# A minibinder for a DUF4399 domain-containing protein

The target is a DUF4399 domain-containing protein from Nitrospinota.

Target sequence: MSKLFFKLHVTLLSLLVLTAGTALAGTRAIAISEPSNGATVQNPVKVCLVTHNVTVEPAKKGVNDGKGHHHILVDADLPKDLSQPIGKDAQHIHMGDGSTCKEIRLEPGMHVIRGLFAQGNHVPYNPPITATVIVNVQ

Starting binder sequence: DRADEVDDAYIEYLRRALQEEKRAAAASGSGRLSSAQRVGIYLRHAEEFLAQFEPSETERYIPEITGALRALAAQ

Modelled complex:
Amino acid sequence: MSKLFFKLHVTLLSLLVLTAGTALAGTRAIAISEPSNGATVQNPVKVCLVTHNVTVEPAKKGVNDGKGHHHILVDADLPKDLSQPIGKDAQHIHMGDGSTCKEIRLEPGMHVIRGLFAQGNHVPYNPPITATVIVNVQ
Amino acid sequence: DRADEVDDAYIEYLRRALQEEKRAAAASGSGRLSSAQRVGIYLRHAEEFLAQFEPSETERYIPEITGALRALAAQ
């Protein structure tokens, strides 16, 4: 029992690593490099994103495939309609200048922070290029 | 809808991994885990999340999971 379970778990882990390696070679992705999931942070909260197989540029450069800019979503689901521009409000923060880090102010407590990479017209890619962390703001 | 259920389960996996990480760090004596220990916890919870659904329902989360694990491993 334990040897079979260990063998199955190691096999699944190795498959995930191999699949992730080959998928990342051509896959468009982002990640939140700061803050880490579960971090306790103080205001202003510095949010930094990194990219894989996409290039950050200012929104004013227009719509160029494989290029775009970040949005920070606070306590919001991804848009249901990926064909529409991302709204602009307190929960949907645009980084249209092409920045990769932004300082934001959040109420104390737990927050879900997402990155969402979008084209120069603020329309997300489909499937979405996104990342998520949970933070605790003091 | 079904997509909301998958997204909610994805968030819940992050919460459960965080809870285990905090408990493990508290038990460690030093109050800290290595990057490898943290990767192990988050990967196990990610596998449990992926097992709840059909592969086509979670495929879009694979790059996000992989990216998060790489960022964690780099710390």
């Amino acid at each position: 029992m334990s040897k079979l379970f260990f063998k199955l778990h190691v096999t699944l882990l190795s498959l995930l690593v191999l699949t992730a390696g080959t998928a990342l070679a051509g896959t468009r992705a982002i990640a939140i490099s700061e803050p880490s999931n579960g971090a306790t942070v103080q205001n202003p909260v510095k949010v930094c994103l990194v990219t894989h197989n996409v290039t950050v540029e200012p929104a004013k450069k227009g719509v160029n495939d494989g290029k775009g800019h970040h949005h920070i979503l606070v306590d919001a689901d991804l848009p249901k309609d990926l064909s529409q521009p991302i709204g602009k409000d307190a929960q949907h923060i645009h980084m249209g200048d092409g920045s990769t880090c932004k300082e934001i102010r959040l109420e104390p407590g737990m927050h879900v922070i997402r990155g969402l990479f979008a084209q120069g017209n603020h329309v997300p890619y489909n499937p979405p290029i996104t990342a998520t962390v949970i933070v605790n703001v003091q | 809808d079904r997509a909301d259920e998958v997204d909610d389960a994805y968030i819940e996996y992050l919460r459960r991994a965080l809870q285990e990480e905090k408990r493990a760090a508290a038990a460690s004596g030093s109050g800290r885990l290595s990057s490898a220990q943290r990767v192990g916890i988050y990967l196990r919870h990610a596998e449990e999340f992926l097992a709840q659904f059909e592969p086509s329902e979670t495929e879009r989360y694979i790059p996000e999971i992989t990216g998060a694990l790489r960022a964690l491993a780099a710390q």

Every structure and binding outcome here is a computational prediction, not a measurement.

## The binder's helix 2 and the target's N37

Round 1 changes E to T at position 47, in the binder's helix 2, where the glutamate only grazes the target's H9 and L13. The variant ranks far better than the start and becomes the template, the design on which further edits are made and judged. The threonine has no lasting contact with the target, so the contacts don't explain the gain, though removing a charge beside a greasy helix may help.

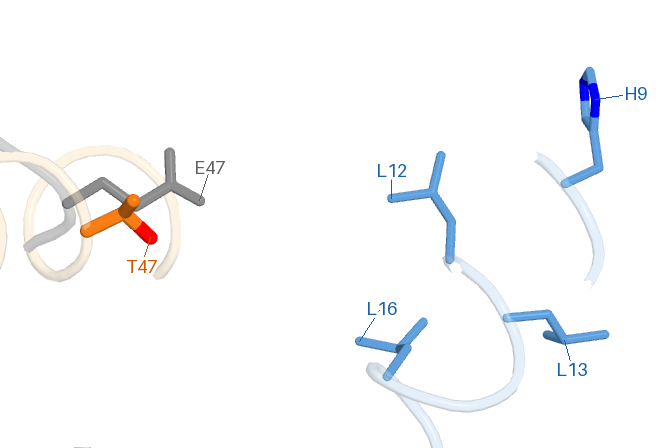
E to T at position 47, with the old side chain in gray, the new one in orange and the target's H9, L12, L13 and L16 in blue. Here and below, any dashes link polar atoms that lie close in one sampled model; the text follows the consensus of the predictions, so the two can differ.

Round 2 tries Y to F at position 42 on the same helix. The tyrosine rests against the target's N37, a loop residue, and hydrogen bonds to it. This edit is predicted to weaken binding greatly. Phenylalanine makes no reliable contact, and the binder's L14 also loses its packing and backbone hydrogen bond with N37. Since only a hydroxyl is removed, that group probably helps hold the asparagine where both binder residues can reach it.

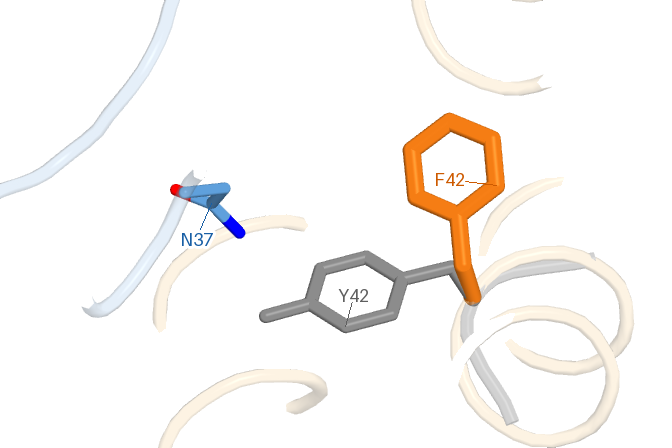
Y to F at position 42, beside the target's N37.

In round 3 the edit is L to T at position 14, in helix 1. Besides its backbone bond to the target's N37, the leucine nestles against that residue and the strand residues T132 and I134. The result ranks far worse than the template. Threonine keeps only I134, and the binder's Y42 lets go of N37, although its L18 picks up contacts with N37 and I134. A short, polar side chain likely cannot fill the space that leucine occupies.

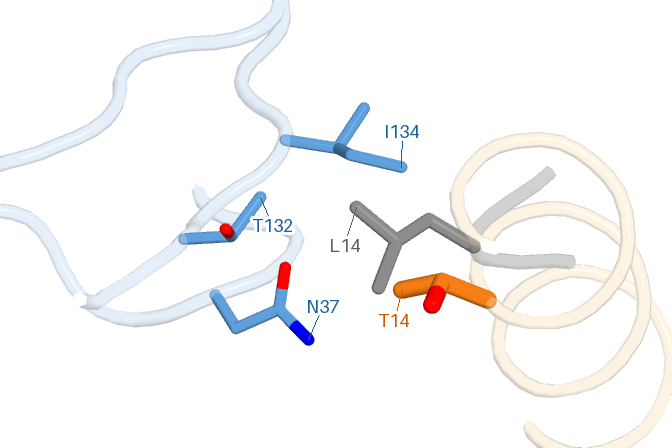
L to T at position 14, among the target's N37, T132 and I134.

## Helices 3 and 1 along the target's strands and loops

Round 4 changes P to G at position 63 in helix 3, where the proline leans on the target's T27. The edit is predicted to destabilize the complex. Glycine just brushes T27 and A29 on the target, the binder shifts, and its R60 loses a hydrogen bond to the target's T130. The rigid ring may both supply contact surface and help position this helix.

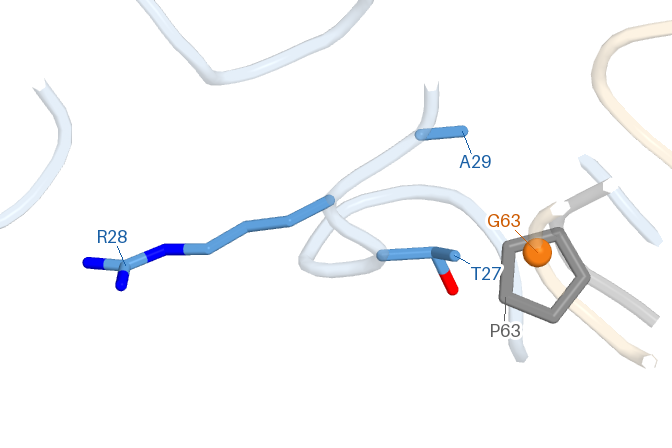
P to G at position 63, near the target's T27, R28 and A29.

One helical turn along, round 5 makes the edit G to F at position 67. The glycine is scarcely in contact with the target's A31. Binding is predicted to strengthen, and F67 joins T47 in the template. The ring lies against the target's helix residue L24 and the strand residues A29, I30, A31, V50, T51 and H52. The likely benefit is the burial of a broad, largely nonpolar patch that glycine leaves uncovered.

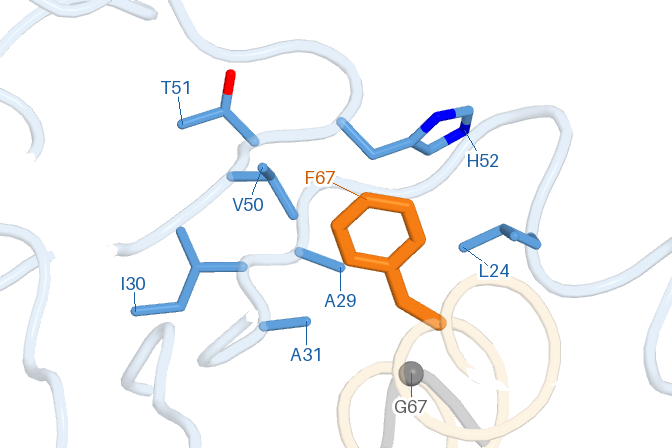
G to F at position 67, with the target's L24, A29 to A31 and V50 to H52.

Round 6 returns to helix 1 with L to E at position 14, replacing the leucine that meets the target's N37, T132 and I134. The predicted complex is much less stable. Glutamate touches only T132, and the backbone bond to N37 is gone. Taken with the threonine result, this suggests that the site prefers hydrophobic bulk to a polar or charged group.

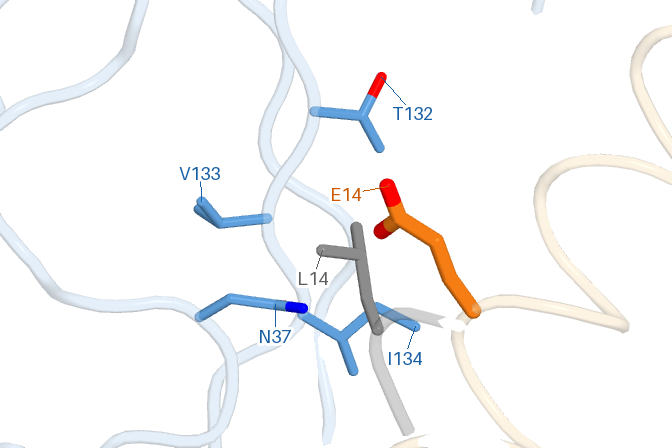
L to E at position 14, facing the target's N37 and T132 to I134.

Round 7 reverses a charge with R to E at position 60, in helix 3. The arginine contacts the target's loop at P128 and sits near another positive charge, the target's R114. The variant ranks worse. Glutamate still reaches P128, and the pairing of like charges is gone, so the contacts offer no clear explanation. Relieving an apparent repulsion does not necessarily improve a design.

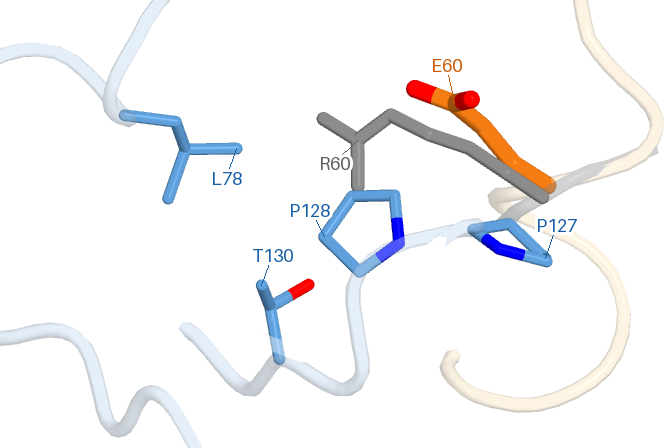
R to E at position 60, near the target's L78, P127, P128 and T130.

Round 8 tests F to L at position 67, whose ring spans the target's L24, A29 to A31 and V50 to H52. It ranks far worse than the template. The binder can no longer be placed on the target with confidence, leaving no trustworthy new contacts to read. Hydrophobicity alone seems insufficient here, and a branched leucine may fit the patch less well than a flat ring.

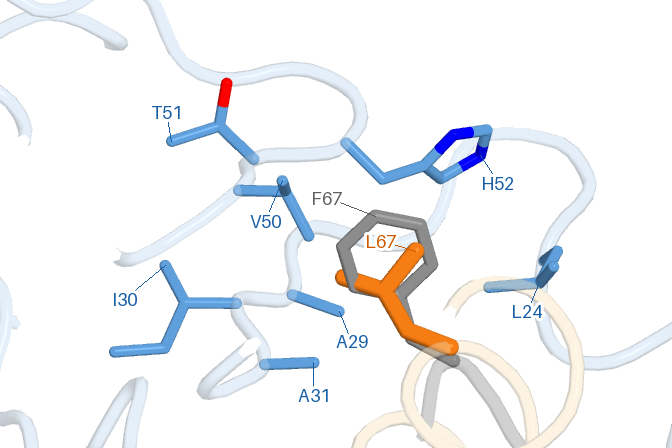
F to L at position 67, shown with the target's L24, A29 to A31 and V50 to H52.

## Helix 1 and the surface around the target's V112 and R114

Round 9 changes D to E at position 7. The aspartate forms a salt bridge with the target's R114 while lying close to the target's negatively charged D77. The edit is predicted to weaken binding. Glutamate keeps the salt bridge, but elsewhere the binder's I11 leaves the target's V112, its L43 leaves the target's L13, and its L14 loses the backbone bond to N37. Accommodating the extra methylene may nudge the rest of the interface out of place.

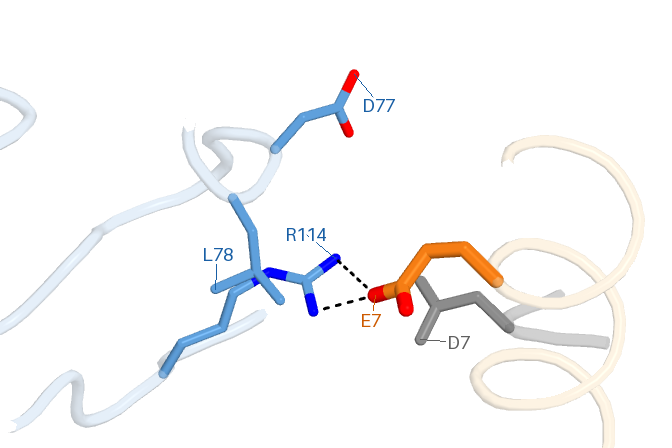
D to E at position 7, beside the target's D77, L78 and R114.

The edit in round 10 is R to V at position 15, where the arginine lies against the target's I134. It is predicted to destabilize the complex severely. The binder adopts a different pose, with the valine against the target's D75, A76 and V112. Arginine's long side chain may be helping to set the original orientation, a job that can matter even without a salt bridge.

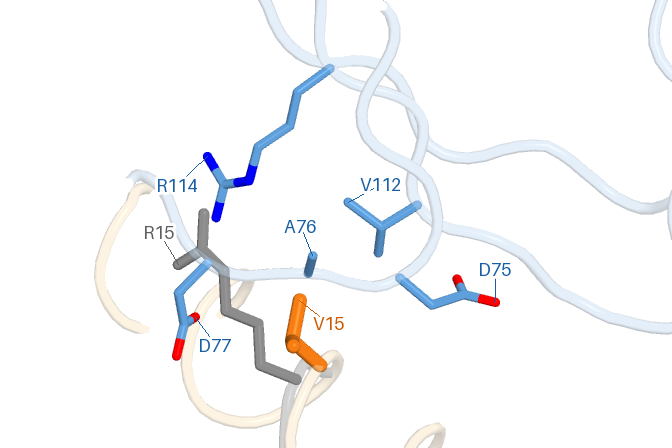
R to V at position 15, with the old binder laid onto the new pose near the target's D75, A76, D77, V112 and R114.

Round 11 introduces I to F at position 11, whose isoleucine sits against the target's V112. This design ranks far worse. Its placement on the target is too uncertain to assign contacts. One plausible reason is crowding: flanked by the binder's D7 and L14 on the contact face of the helix, the position may have no room for a ring.

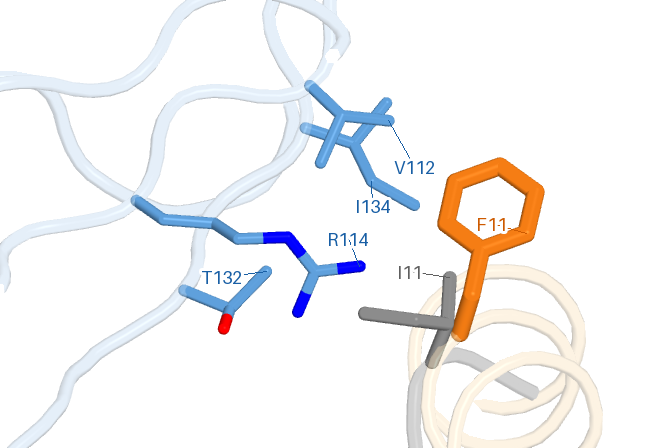
I to F at position 11, with the target's V112, R114, T132 and I134.

## The target's loops at N37 and P128

Round 12 changes Y to L at position 42, replacing the tyrosine that touches and hydrogen bonds to the target's N37. Predicted binding is much weaker. Leucine finds no consistent partner on the target, and the backbone bond from the binder's L14 to N37 disappears too. As with phenylalanine, a purely nonpolar side chain appears unable to support this polar network.

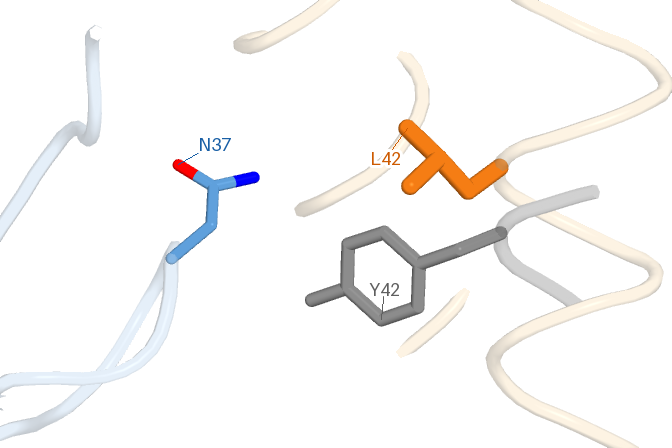
Y to L at position 42, next to the target's N37.

Round 13 makes the edit R to P at position 60, where the arginine meets the target's P128 and lies near its R114. The complex is predicted to be less stable. Proline contacts the target's P127 instead, and the binder's L14 loses its backbone bond to N37. With both glutamate and proline falling short, arginine's reach may be worth more than the nearby like charge costs.

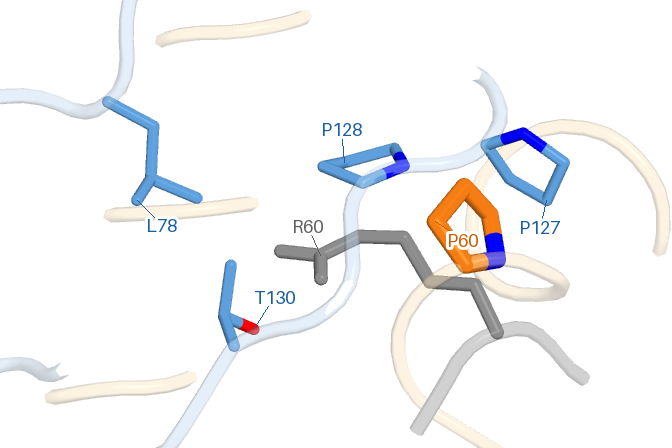
R to P at position 60, alongside the target's L78, P127, P128 and T130.

Round 14 tries Y to M at position 42, again replacing the hydrogen bonding partner of the target's N37. It ranks worse than the template, though the drop is less steep than those for phenylalanine and leucine. Methionine does not hold on to the target either, but this time the backbone bond from the binder's L14 is not lost, which may account for the milder penalty. None of these replacements reproduces tyrosine's own hydrogen bond.

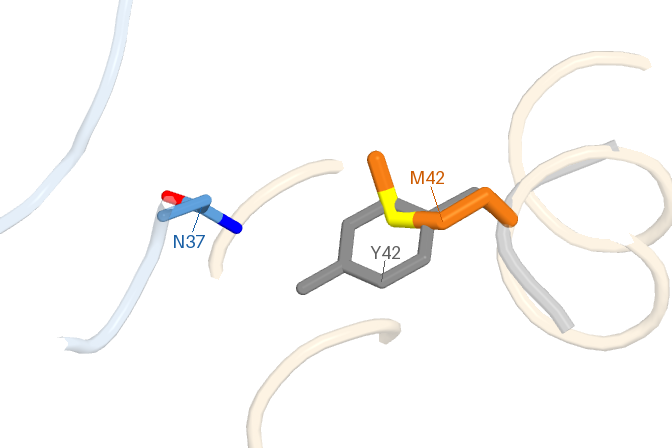
Y to M at position 42, with the target's N37.

## Around the target's L24, V50 and I134

Round 15 changes T to G at position 66 in helix 3, where the threonine presses against A20 and L24 on the target's helix. The edit is predicted to weaken binding. Glycine only skims those residues, and the binder's L43 loses touch with the target's L13. The lost side chain and a more flexible backbone probably loosen the fit along this helix.

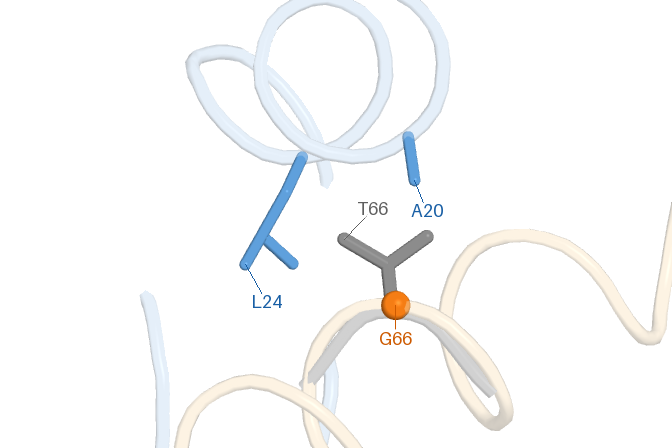
T to G at position 66, opposite the target's A20 and L24.

Farther along helix 3, round 16 changes A to Q at position 71. The alanine has no regular contact with the target. The edit is predicted to stabilize the complex, and Q71 is carried into the template. Glutamine reaches the target's V50, part of the patch under the binder's F67. Its greater length likely extends that packing, as no hydrogen bond to the target appears.

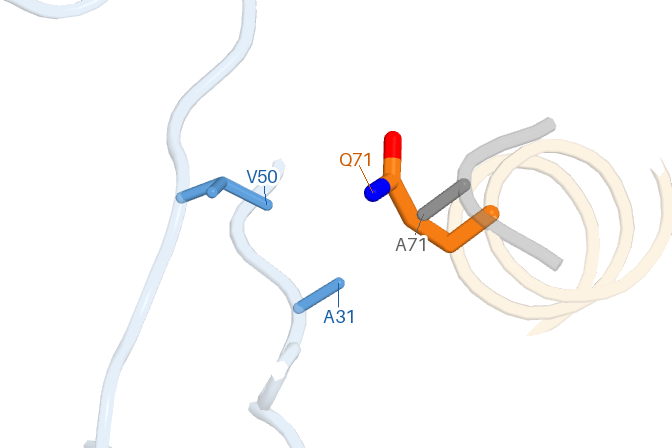
A to Q at position 71, near the target's A31 and V50.

Round 17 makes the edit R to M at position 15, replacing the helix 1 arginine that contacts the target's I134. The variant ranks far worse. No dependable binding pose emerges, so contacts cannot supply the reason. Because long methionine and short valine both fare badly, arginine's charged tip may matter as well as its nonpolar stem.

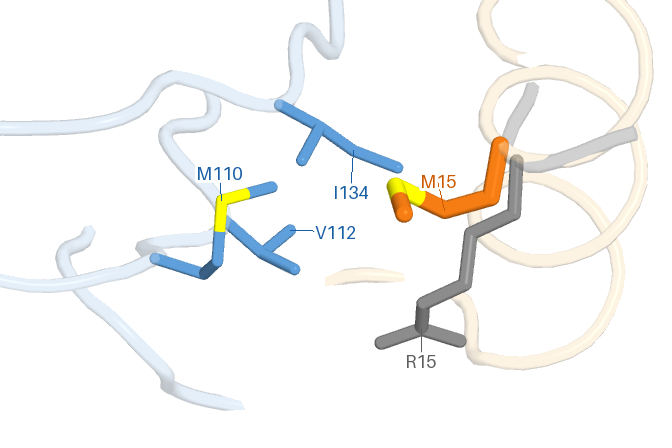
R to M at position 15, with the variant laid onto the template's pose beside the target's M110, V112 and I134.

## The whole interface

The best design of the series combines E to T at position 47, G to F at position 67 and A to Q at position 71. It ranks far better than the start, and its interface is predicted with confidence.

Final binder sequence: DRADEVDDAYIEYLRRALQEEKRAAAASGSGRLSSAQRVGIYLRHATEFLAQFEPSETERYIPEITFALRQLAAQ

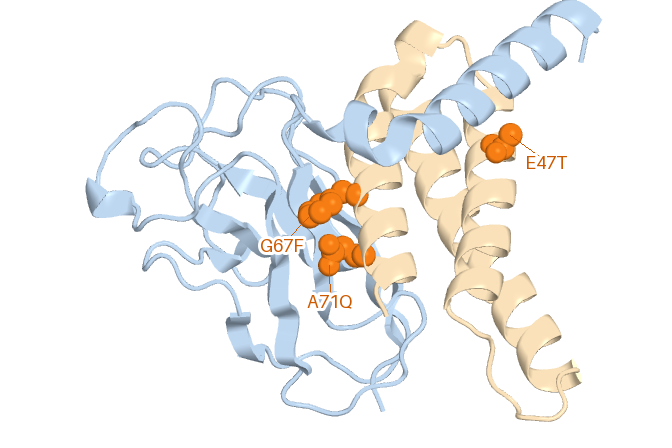
The final complex, with the target in pale blue, the binder in pale orange and the side chains that differ from the start as orange spheres.

On the binder's helix 1, the predictions favor closely fitted aliphatic side chains: isoleucine at 11 against the target's V112, and leucine at 14 against its T132 and I134. They prefer arginine at 15, and aspartate over glutamate at 7 for the salt bridge to the target's R114. On helix 2 they favor tyrosine at 42, whose hydroxyl can bond to the target's N37, and threonine over glutamate at 47.

On helix 3, they favor an aromatic ring at 67 to cover the patch around the target's A31 and V50, with glutamine at 71 beside it. Arginine at 60, proline at 63 and threonine at 66 support that face. The modelled interface also includes salt bridges from the binder's D1 and D4 to the target's K80, and hydrogen bonds from the binder's E64 to the target's T130 and T132, though no round tests them.

The edits to avoid most, according to the predictions, are a polar or charged residue at 14, a bulky ring at 11, nonpolar substitutes at 15 or 42, and leucine at 67. Glycine at 63 or 66 and glutamate or proline at 60 carry smaller penalties. Overall, the predictions favor a binder that covers this target's nonpolar patches with side chains of matching shape while preserving the hydrogen bonds around its N37.